# Editing a nanobody against a bacterial 4,5-dioxygenase

The surface this nanobody covered on a bacterial 4,5-dioxygenase ran from a patch of strands, across neighbouring loops, to a helix near the C-terminus. All structures here were predicted, and every verdict on binding was computed from them rather than measured.

Target sequence: MKENSIITGFHAHVYYDTETRETAARIREGLGAIFEVKFGRWHDQPIGPHPQAMYQIAFSTNQFTQVVPWLMLNREGLDILVHPETGDDVTDHTAHSLWLGNKLNLNIDFLQRIKPNAS

Starting nanobody: EVQLLESGGGEVQPGGSLRLSCAASGFTVSENIMSWYRQAPGKQREWVSTITEDGSTNYAESVKGRFTISRDNAKNTLYLQMSSLRAEDTAVYYCARLWIEEDDGIPEYGEVWGQGTLVTVKP

The two are predicted to dock like this:
Amino acid sequence: MKENSIITGFHAHVYYDTETRETAARIREGLGAIFEVKFGRWHDQPIGPHPQAMYQIAFSTNQFTQVVPWLMLNREGLDILVHPETGDDVTDHTAHSLWLGNKLNLNIDFLQRIKPNAS
Amino acid sequence: EVQLLESGGGEVQPGGSLRLSCAASGFTVSENIMSWYRQAPGKQREWVSTITEDGSTNYAESVKGRFTISRDNAKNTLYLQMSSLRAEDTAVYYCARLWIEEDDGIPEYGEVWGQGTLVTVKP
């Protein structure tokens, strides 16, 4: 049996490009009008493990069953990564991840390069 | 004000050595993730090496065994010791600070770059 990991929350990453930024803005405004979630910054250039422009949405475990279905219905063809927060960033972006639309090729090596040397 | 200032670039013969420096101000190098990147003409910027807060180092395969990243905490300076230089190492080399900050309870990556220093390995 897998060790019982405690999920402390979720992040969603809404991916876009210069042509779809306006669509990403509609998703952001629409979700924020309905749910009390937190929005990260607009990153119009790739940063961290993300291969293209995105912003993130932070939401709690008790919001999962409302936020994720809303995103399924309203993503307008944009790709969205949903992942838990467990304290293991590499696994949260790989084995624990949920993709709406296409699975993008995340730069997992970046996550490993910045990881402290743990014993 | 956060600043990164690279120096030590120049022209060198194949097989030669250079040491690049990155003087940091506005933050403490040893408390941050520090990296070197490079960009050759017409190519995408590529990662070269990283030193983490605890001093762990990582290298791109193309430079492993030839380059050494280090820091001098008293001078608040990051270094890249380059040896056995090849024509393929010709690029503008950038010092970068990476950190993770909480913005309204959300972890966000922050990134700041220097202006770069040119290394030219003569054919």

Numbering is sequential along each chain and follows no antibody scheme. The binder's long CDR3 loop lay across the strands and loops and reached the helix, where CDR1, CDR2 and the framework also made contact. Each step edited the baseline, meaning the best binder so far.

## 1. p.Pro107Tyr + p.Tyr109Ser

In CDR3, Pro107 touched target His11 and made a backbone hydrogen bond to Gln56, while binder Tyr109 covered target Ile47, Gly48, Pro49 and Phe110. Against the target, the pair made for a worse predicted binder. The pose shifted, Tyr107 lost His11, and Ser109 reached only Phe110. Lost aromatic packing may have mattered, though neither edit was isolated.

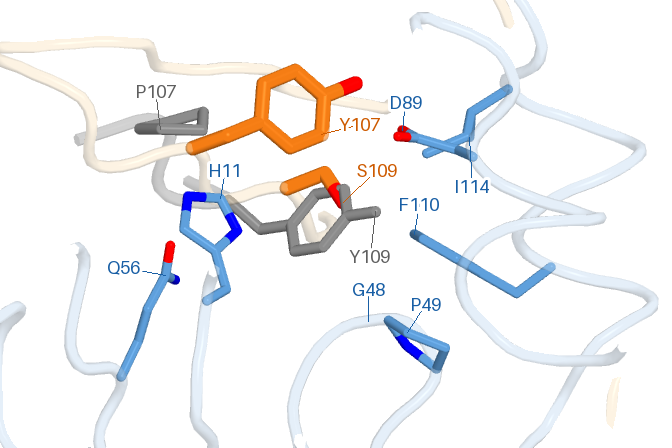
Edits p.Pro107Tyr + p.Tyr109Ser near target His11, Gln56 and Phe110, with old side chains gray, new ones orange and target residues blue. These views use one predicted model apiece and draw its polar contacts as dashes; some don't hold up in repeat predictions, and the text doesn't count them.

## 2. p.Pro107Lys + p.Gly110Glu

Binder Pro107 lay against target His11, while Gly110, also in CDR3, had no stable partner. This variant was predicted to be a stronger binder and became the baseline. Lys107 kept the backbone bond to target Gln56 and formed a salt bridge with Asp89. Glu110 paired with target Arg41, which binder Asp103 released, and binder Asp104 bridged to target Lys38. Better charge matching probably helped.

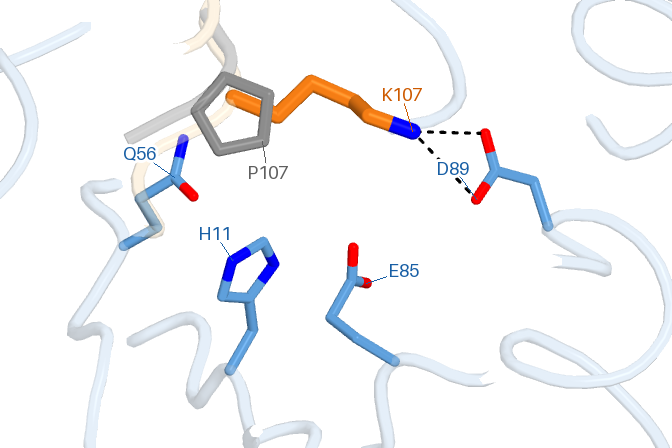
Edit p.Pro107Lys near target His11, Gln56, Glu85 and Asp89.

## 3. p.Ile106Trp

Ile106 in CDR3 nestled against target Lys38, Phe39, Gly40, Gln56 and Ala58. Tryptophan here, compared with the baseline, produced far looser predicted binding. It touched the same residues, but binder Asp104 lost its hold on target Lys38, suggesting that the bulky ring disturbed the loop.

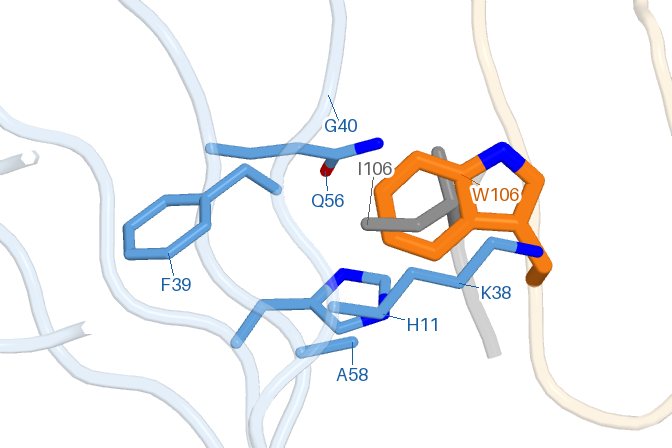
Edit p.Ile106Trp beside target Lys38, Phe39 and Gln56.

## 4. p.Thr52Trp + p.Ser56Asn

In CDR2, Thr52 touched target Ile114, and Ser56 hydrogen-bonded to the backbone of target Asn117. These edits made for a far worse binder in the prediction. Both new side chains met target Arg113, but the pose moved and binder Tyr37, Trp47 and Asn58 lost that arginine. The tryptophan may have crowded the helix.

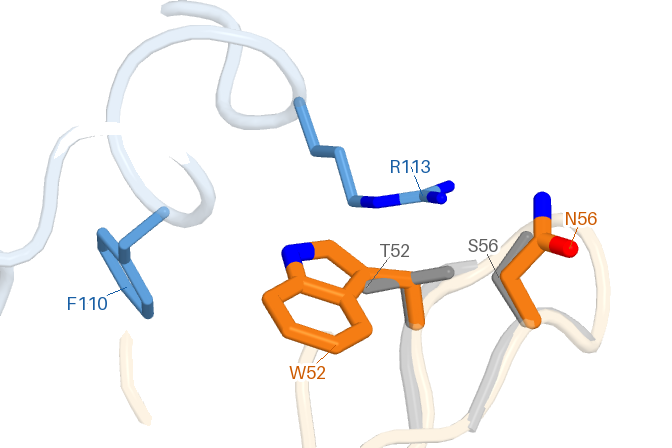
Edits p.Thr52Trp + p.Ser56Asn near target Phe110 and Arg113, with the old binder laid onto the new pose.

## 5. p.Asp104Arg + p.Glu108Tyr

In CDR3, Asp104 paired with target Lys38, while Glu108 hydrogen-bonded to target His43 and the Arg41 backbone. The variant was computed to be far weaker than the baseline. Both replacements stayed in contact but lost those polar interactions. Removing acids beside a basic loop was the likely cost.

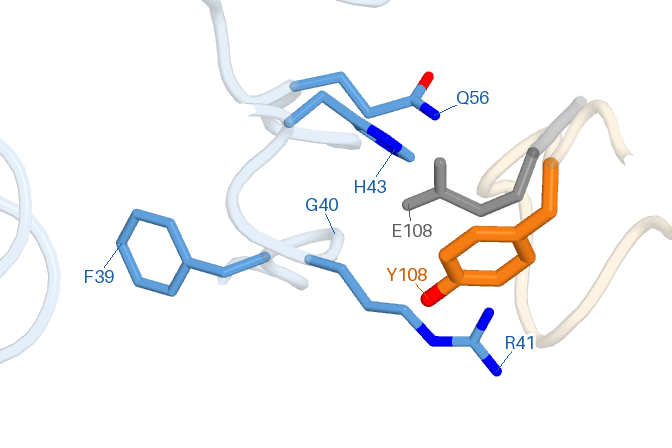
Edit p.Glu108Tyr near target Gly40, Arg41 and His43.

## 6. p.Asn58Asp + p.Ile100Val

Asn58 in CDR2 bonded to the backbone of target Arg113, and Ile100 in CDR3 grazed target Ile114. The edits produced roughly equivalent predicted binding and were not kept. Asp58 lost steady contact, whereas Val100 settled against Ile114, so losses and gains may have cancelled.

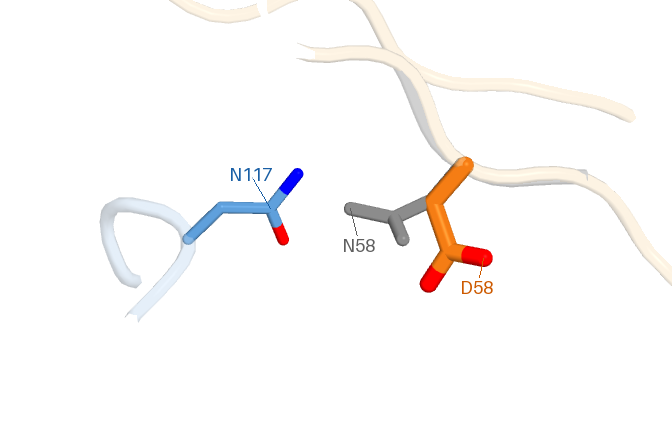
Edit p.Asn58Asp with target Asn117, the old binder laid onto the new pose.

## 7. p.Ser56Gly + p.Ile106Trp + p.Lys107His

Binder Ser56 bonded to target Asn117, Ile106 sat by target Phe39, and Lys107 paired with target Asp89. Together the edits made for a far worse modelled binder. Gly56 lost its hydrogen bond, and His107 touched target His11 but lacked the salt bridge. Tryptophan had been harmful alone and could explain much of this.

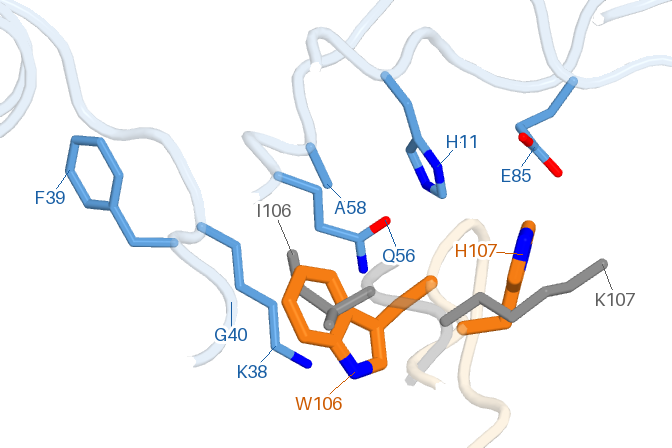
Edits p.Ile106Trp + p.Lys107His near target His11, Phe39 and Gln56.

## 8. p.Ile33Leu + p.Ile106Phe + p.Lys107Tyr

Ile33 in CDR1 touched target Ile114, while binder Ile106 and Lys107 met target Phe39 and Asp89, respectively. This variant was predicted to bind far more weakly than the baseline. In a shifted pose, Leu33 reached more of the helix, but Phe106 lost Phe39 and Tyr107 lost the salt bridge. Adjacent aromatic rings may have fitted poorly.

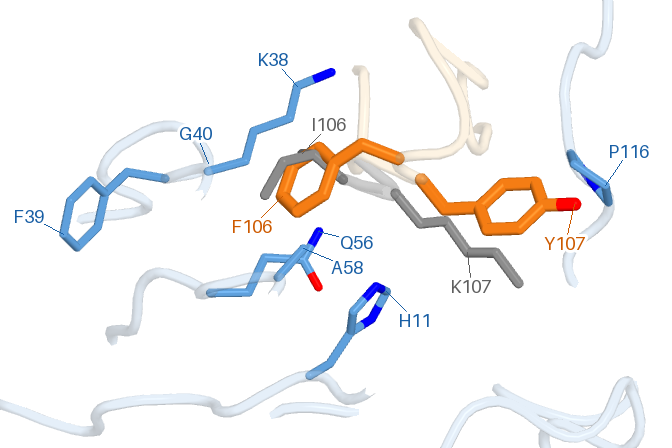
Edits p.Ile106Phe + p.Lys107Tyr near target Lys38, Phe39 and Gln56.

## 9. p.Asp54Thr + p.Leu98Asn + p.Tyr109Ile

Asp54 in CDR2 contacted target Pro116 and Asn117. In CDR3, Leu98 touched target Phe110 and Ile114, and Tyr109 covered the target's Ile47 loop. The edits produced far looser computed binding. Thr54 disengaged, Asn98 lost Ile114, and Ile109 lost target Ile47 and Pro49. Thinner hydrophobic packing plausibly contributed.

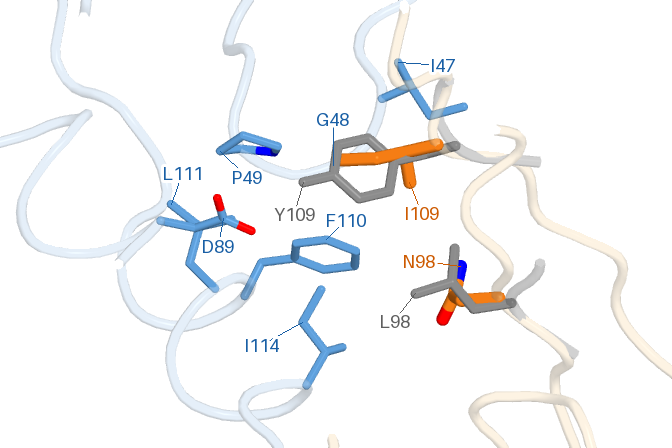
Edits p.Leu98Asn + p.Tyr109Ile near target Ile47, Phe110 and Ile114.

## 10. p.Asp104Pro

Binder Asp104 formed a salt bridge with target Lys38. Proline here made for a far worse predicted binder. It offered Lys38 only a backbone hydrogen bond, and framework Tyr37 lost target Arg113. Either the missing charge or proline's constraint on the loop could have been responsible.

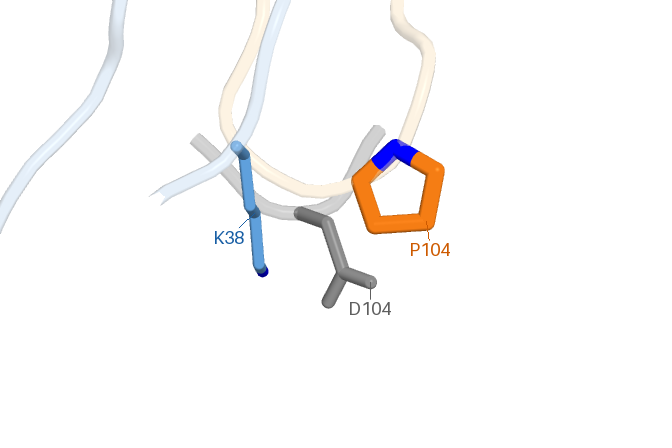
Edit p.Asp104Pro beside target Lys38.

## 11. p.Thr50Gly

Thr50 in CDR2 only brushed target Arg113. The glycine variant was essentially no different from the baseline in predicted binding and was set aside. Gly50 made no lasting contact and nothing else changed, suggesting that the threonine contributed little.

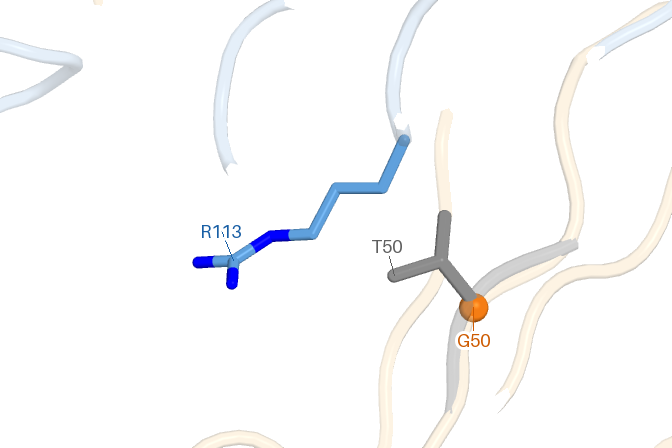
Edit p.Thr50Gly near target Arg113.

## 12. p.Ile33Leu + p.Ser56Gly + p.Asp104Thr

Binder Ile33, Ser56 and Asp104 engaged target Ile114, Asn117 and Lys38, respectively. Compared with the baseline, the edits produced looser modelled binding. Leu33 kept its contact, but Gly56 lost the hydrogen bond and Thr104 the salt bridge. Those polar losses were a plausible cause.

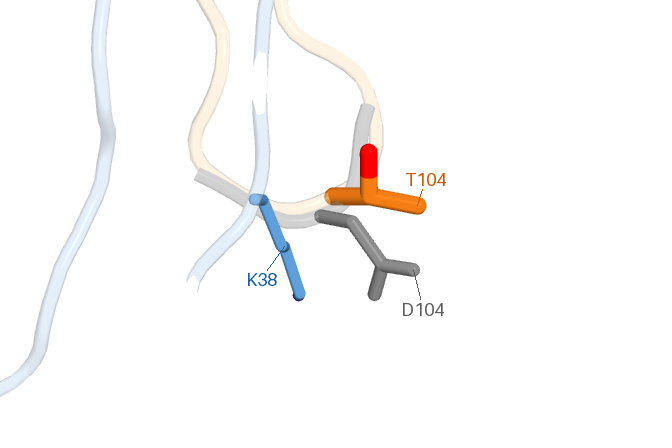
Edit p.Asp104Thr beside target Lys38.

## 13. p.Ile106Leu

Binder Ile106 occupied the patch formed by target Lys38, Phe39, Gly40, Gln56 and Ala58. Leucine made for a better predicted binder and was carried forward. Its partners were identical, and binder Tyr37 lost its bond to target Arg113, so the contacts did not explain the gain. Leucine has isoleucine's size but branches farther from the backbone, which perhaps eased the fit.

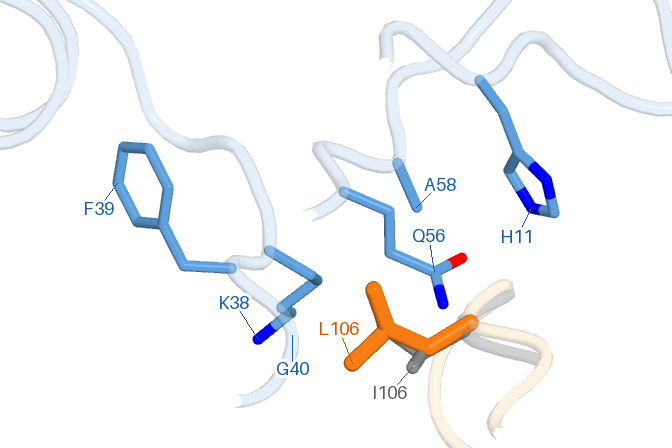
Edit p.Ile106Leu beside target Phe39, Gln56 and Ala58.

## 14. p.Thr52Ser + p.Asn58Ile + p.Tyr109Leu

Binder Thr52 and Asn58 held target Ile114 and Arg113, while Tyr109 spanned the target's Ile47 loop and Phe110. This variant was predicted to bind about as well as the baseline and was not adopted. The pose shifted: Ser52 skimmed Arg113, Ile58 met target Asp109 and Arg113, and Leu109 reached target Arg41, Ile47 and Ile114. The new contacts seemingly offset the lost ones.

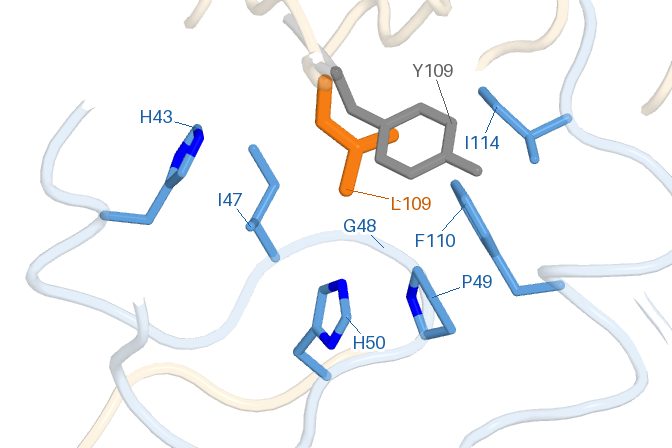
Edit p.Tyr109Leu near target Ile47, Phe110 and Ile114.

## 15. p.Thr50Val + p.Leu106Val + p.Tyr109Asn

Binder Thr50 grazed target Arg113, while Leu106 and Tyr109 covered the patches around target Phe39 and Ile47. The edits produced far looser predicted binding. The variant could not be placed reliably, leaving no contacts to interpret. Shrinking both CDR3 side chains may have removed too much packing.

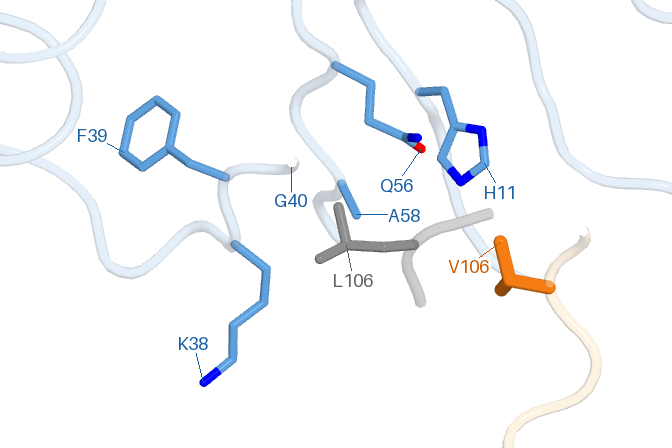
Edit p.Leu106Val near target Phe39 and Gln56, with the variant laid onto the earlier pose.

## 16. p.Leu98Val + p.Leu106Met

Binder Leu98 rested on target Phe110 and Ile114, and Leu106 on the target's Phe39 patch. The pair made for a far worse computed binder. Met106 kept the same partners, but Val98 lost Ile114 and binder Tyr109 lost target Ile47. Valine's shorter reach or methionine's flexibility could have been the cause.

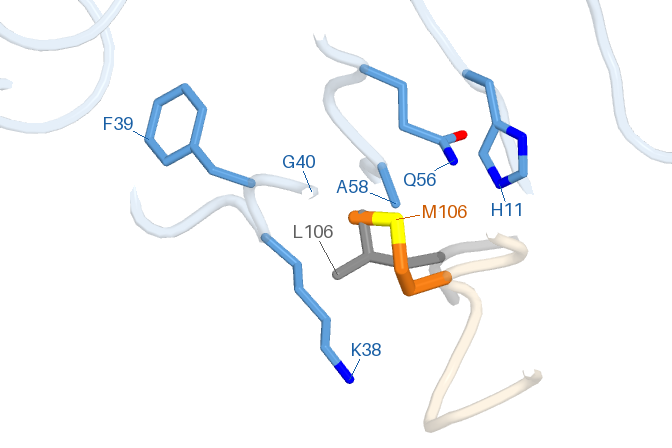
Edit p.Leu106Met beside target Phe39, Gln56 and Ala58.

## 17. p.Glu31Asp + p.Glu53Arg + p.Glu101Asp

Glu31 in CDR1 and Glu53 in CDR2 had no regular partners, while Glu101 in CDR3 paired with target Arg41. This variant was predicted to be a stronger binder and became the baseline. None of the new residues touched the target consistently, so the contacts left the improvement unexplained.

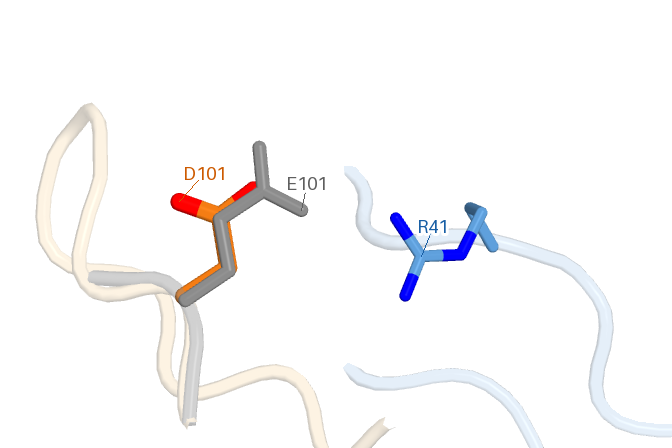
Edit p.Glu101Asp near target Arg41.

## 18. p.Glu102Lys + p.Leu106Ile + p.Glu110Gly

In CDR3, Glu102 had no stable contact, Leu106 sat by target Phe39, and Glu110 paired with target Arg41. The edits produced far looser predicted binding than the baseline. Lys102 found no partner and Ile106 kept leucine's contacts, while Gly110 lost Arg41, although binder Asp101 picked it up. Reversing earlier edits at 106 and 110 probably contributed.

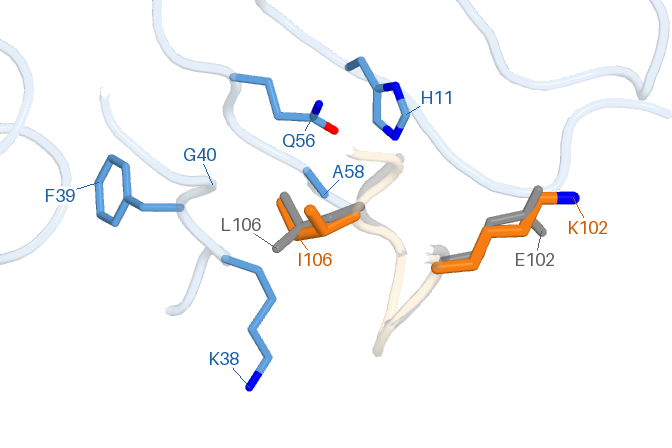
Edits p.Glu102Lys + p.Leu106Ile with target Lys38, Phe39 and Gln56.

## What this target wants from a binder

The best design came from step 17 and was predicted to bind far better than the start. It carried p.Glu31Asp + p.Glu53Arg + p.Glu101Asp + p.Ile106Leu + p.Pro107Lys + p.Gly110Glu.

Final nanobody: EVQLLESGGGEVQPGGSLRLSCAASGFTVSDNIMSWYRQAPGKQREWVSTITRDGSTNYAESVKGRFTISRDNAKNTLYLQMSSLRAEDTAVYYCARLWIDEDDGLKEYEEVWGQGTLVTVKP

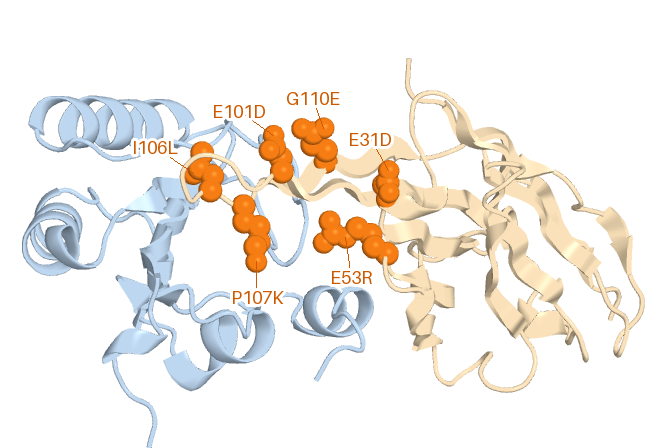
The final complex, with the target pale blue, the binder pale orange and side chains differing from the start as orange spheres.

The predictions favored a CDR3 that matched local charge: Lys107 facing target Glu85 and Asp89, Glu108 and Glu110 facing target Arg41, and Asp104 beside target Lys38. They also favored well-fitted packing, with Leu106 on the target's Phe39 patch, Tyr109 over its Ile47 loop, and Leu98 against its Phe110 and Ile114. Binder Ile33, Trp47, Thr52 and Asn58 held the target helix, and Ser56 reached the loop beyond, while the side chain at 50 appeared dispensable.

The clearest things to avoid, each modelled alone, were tryptophan at binder position 106 and proline at 104. Combined edits argued less directly against bulk at 52, smaller residues at 98, small polar residues at 109, and removing the acids at 104, 108 or 110.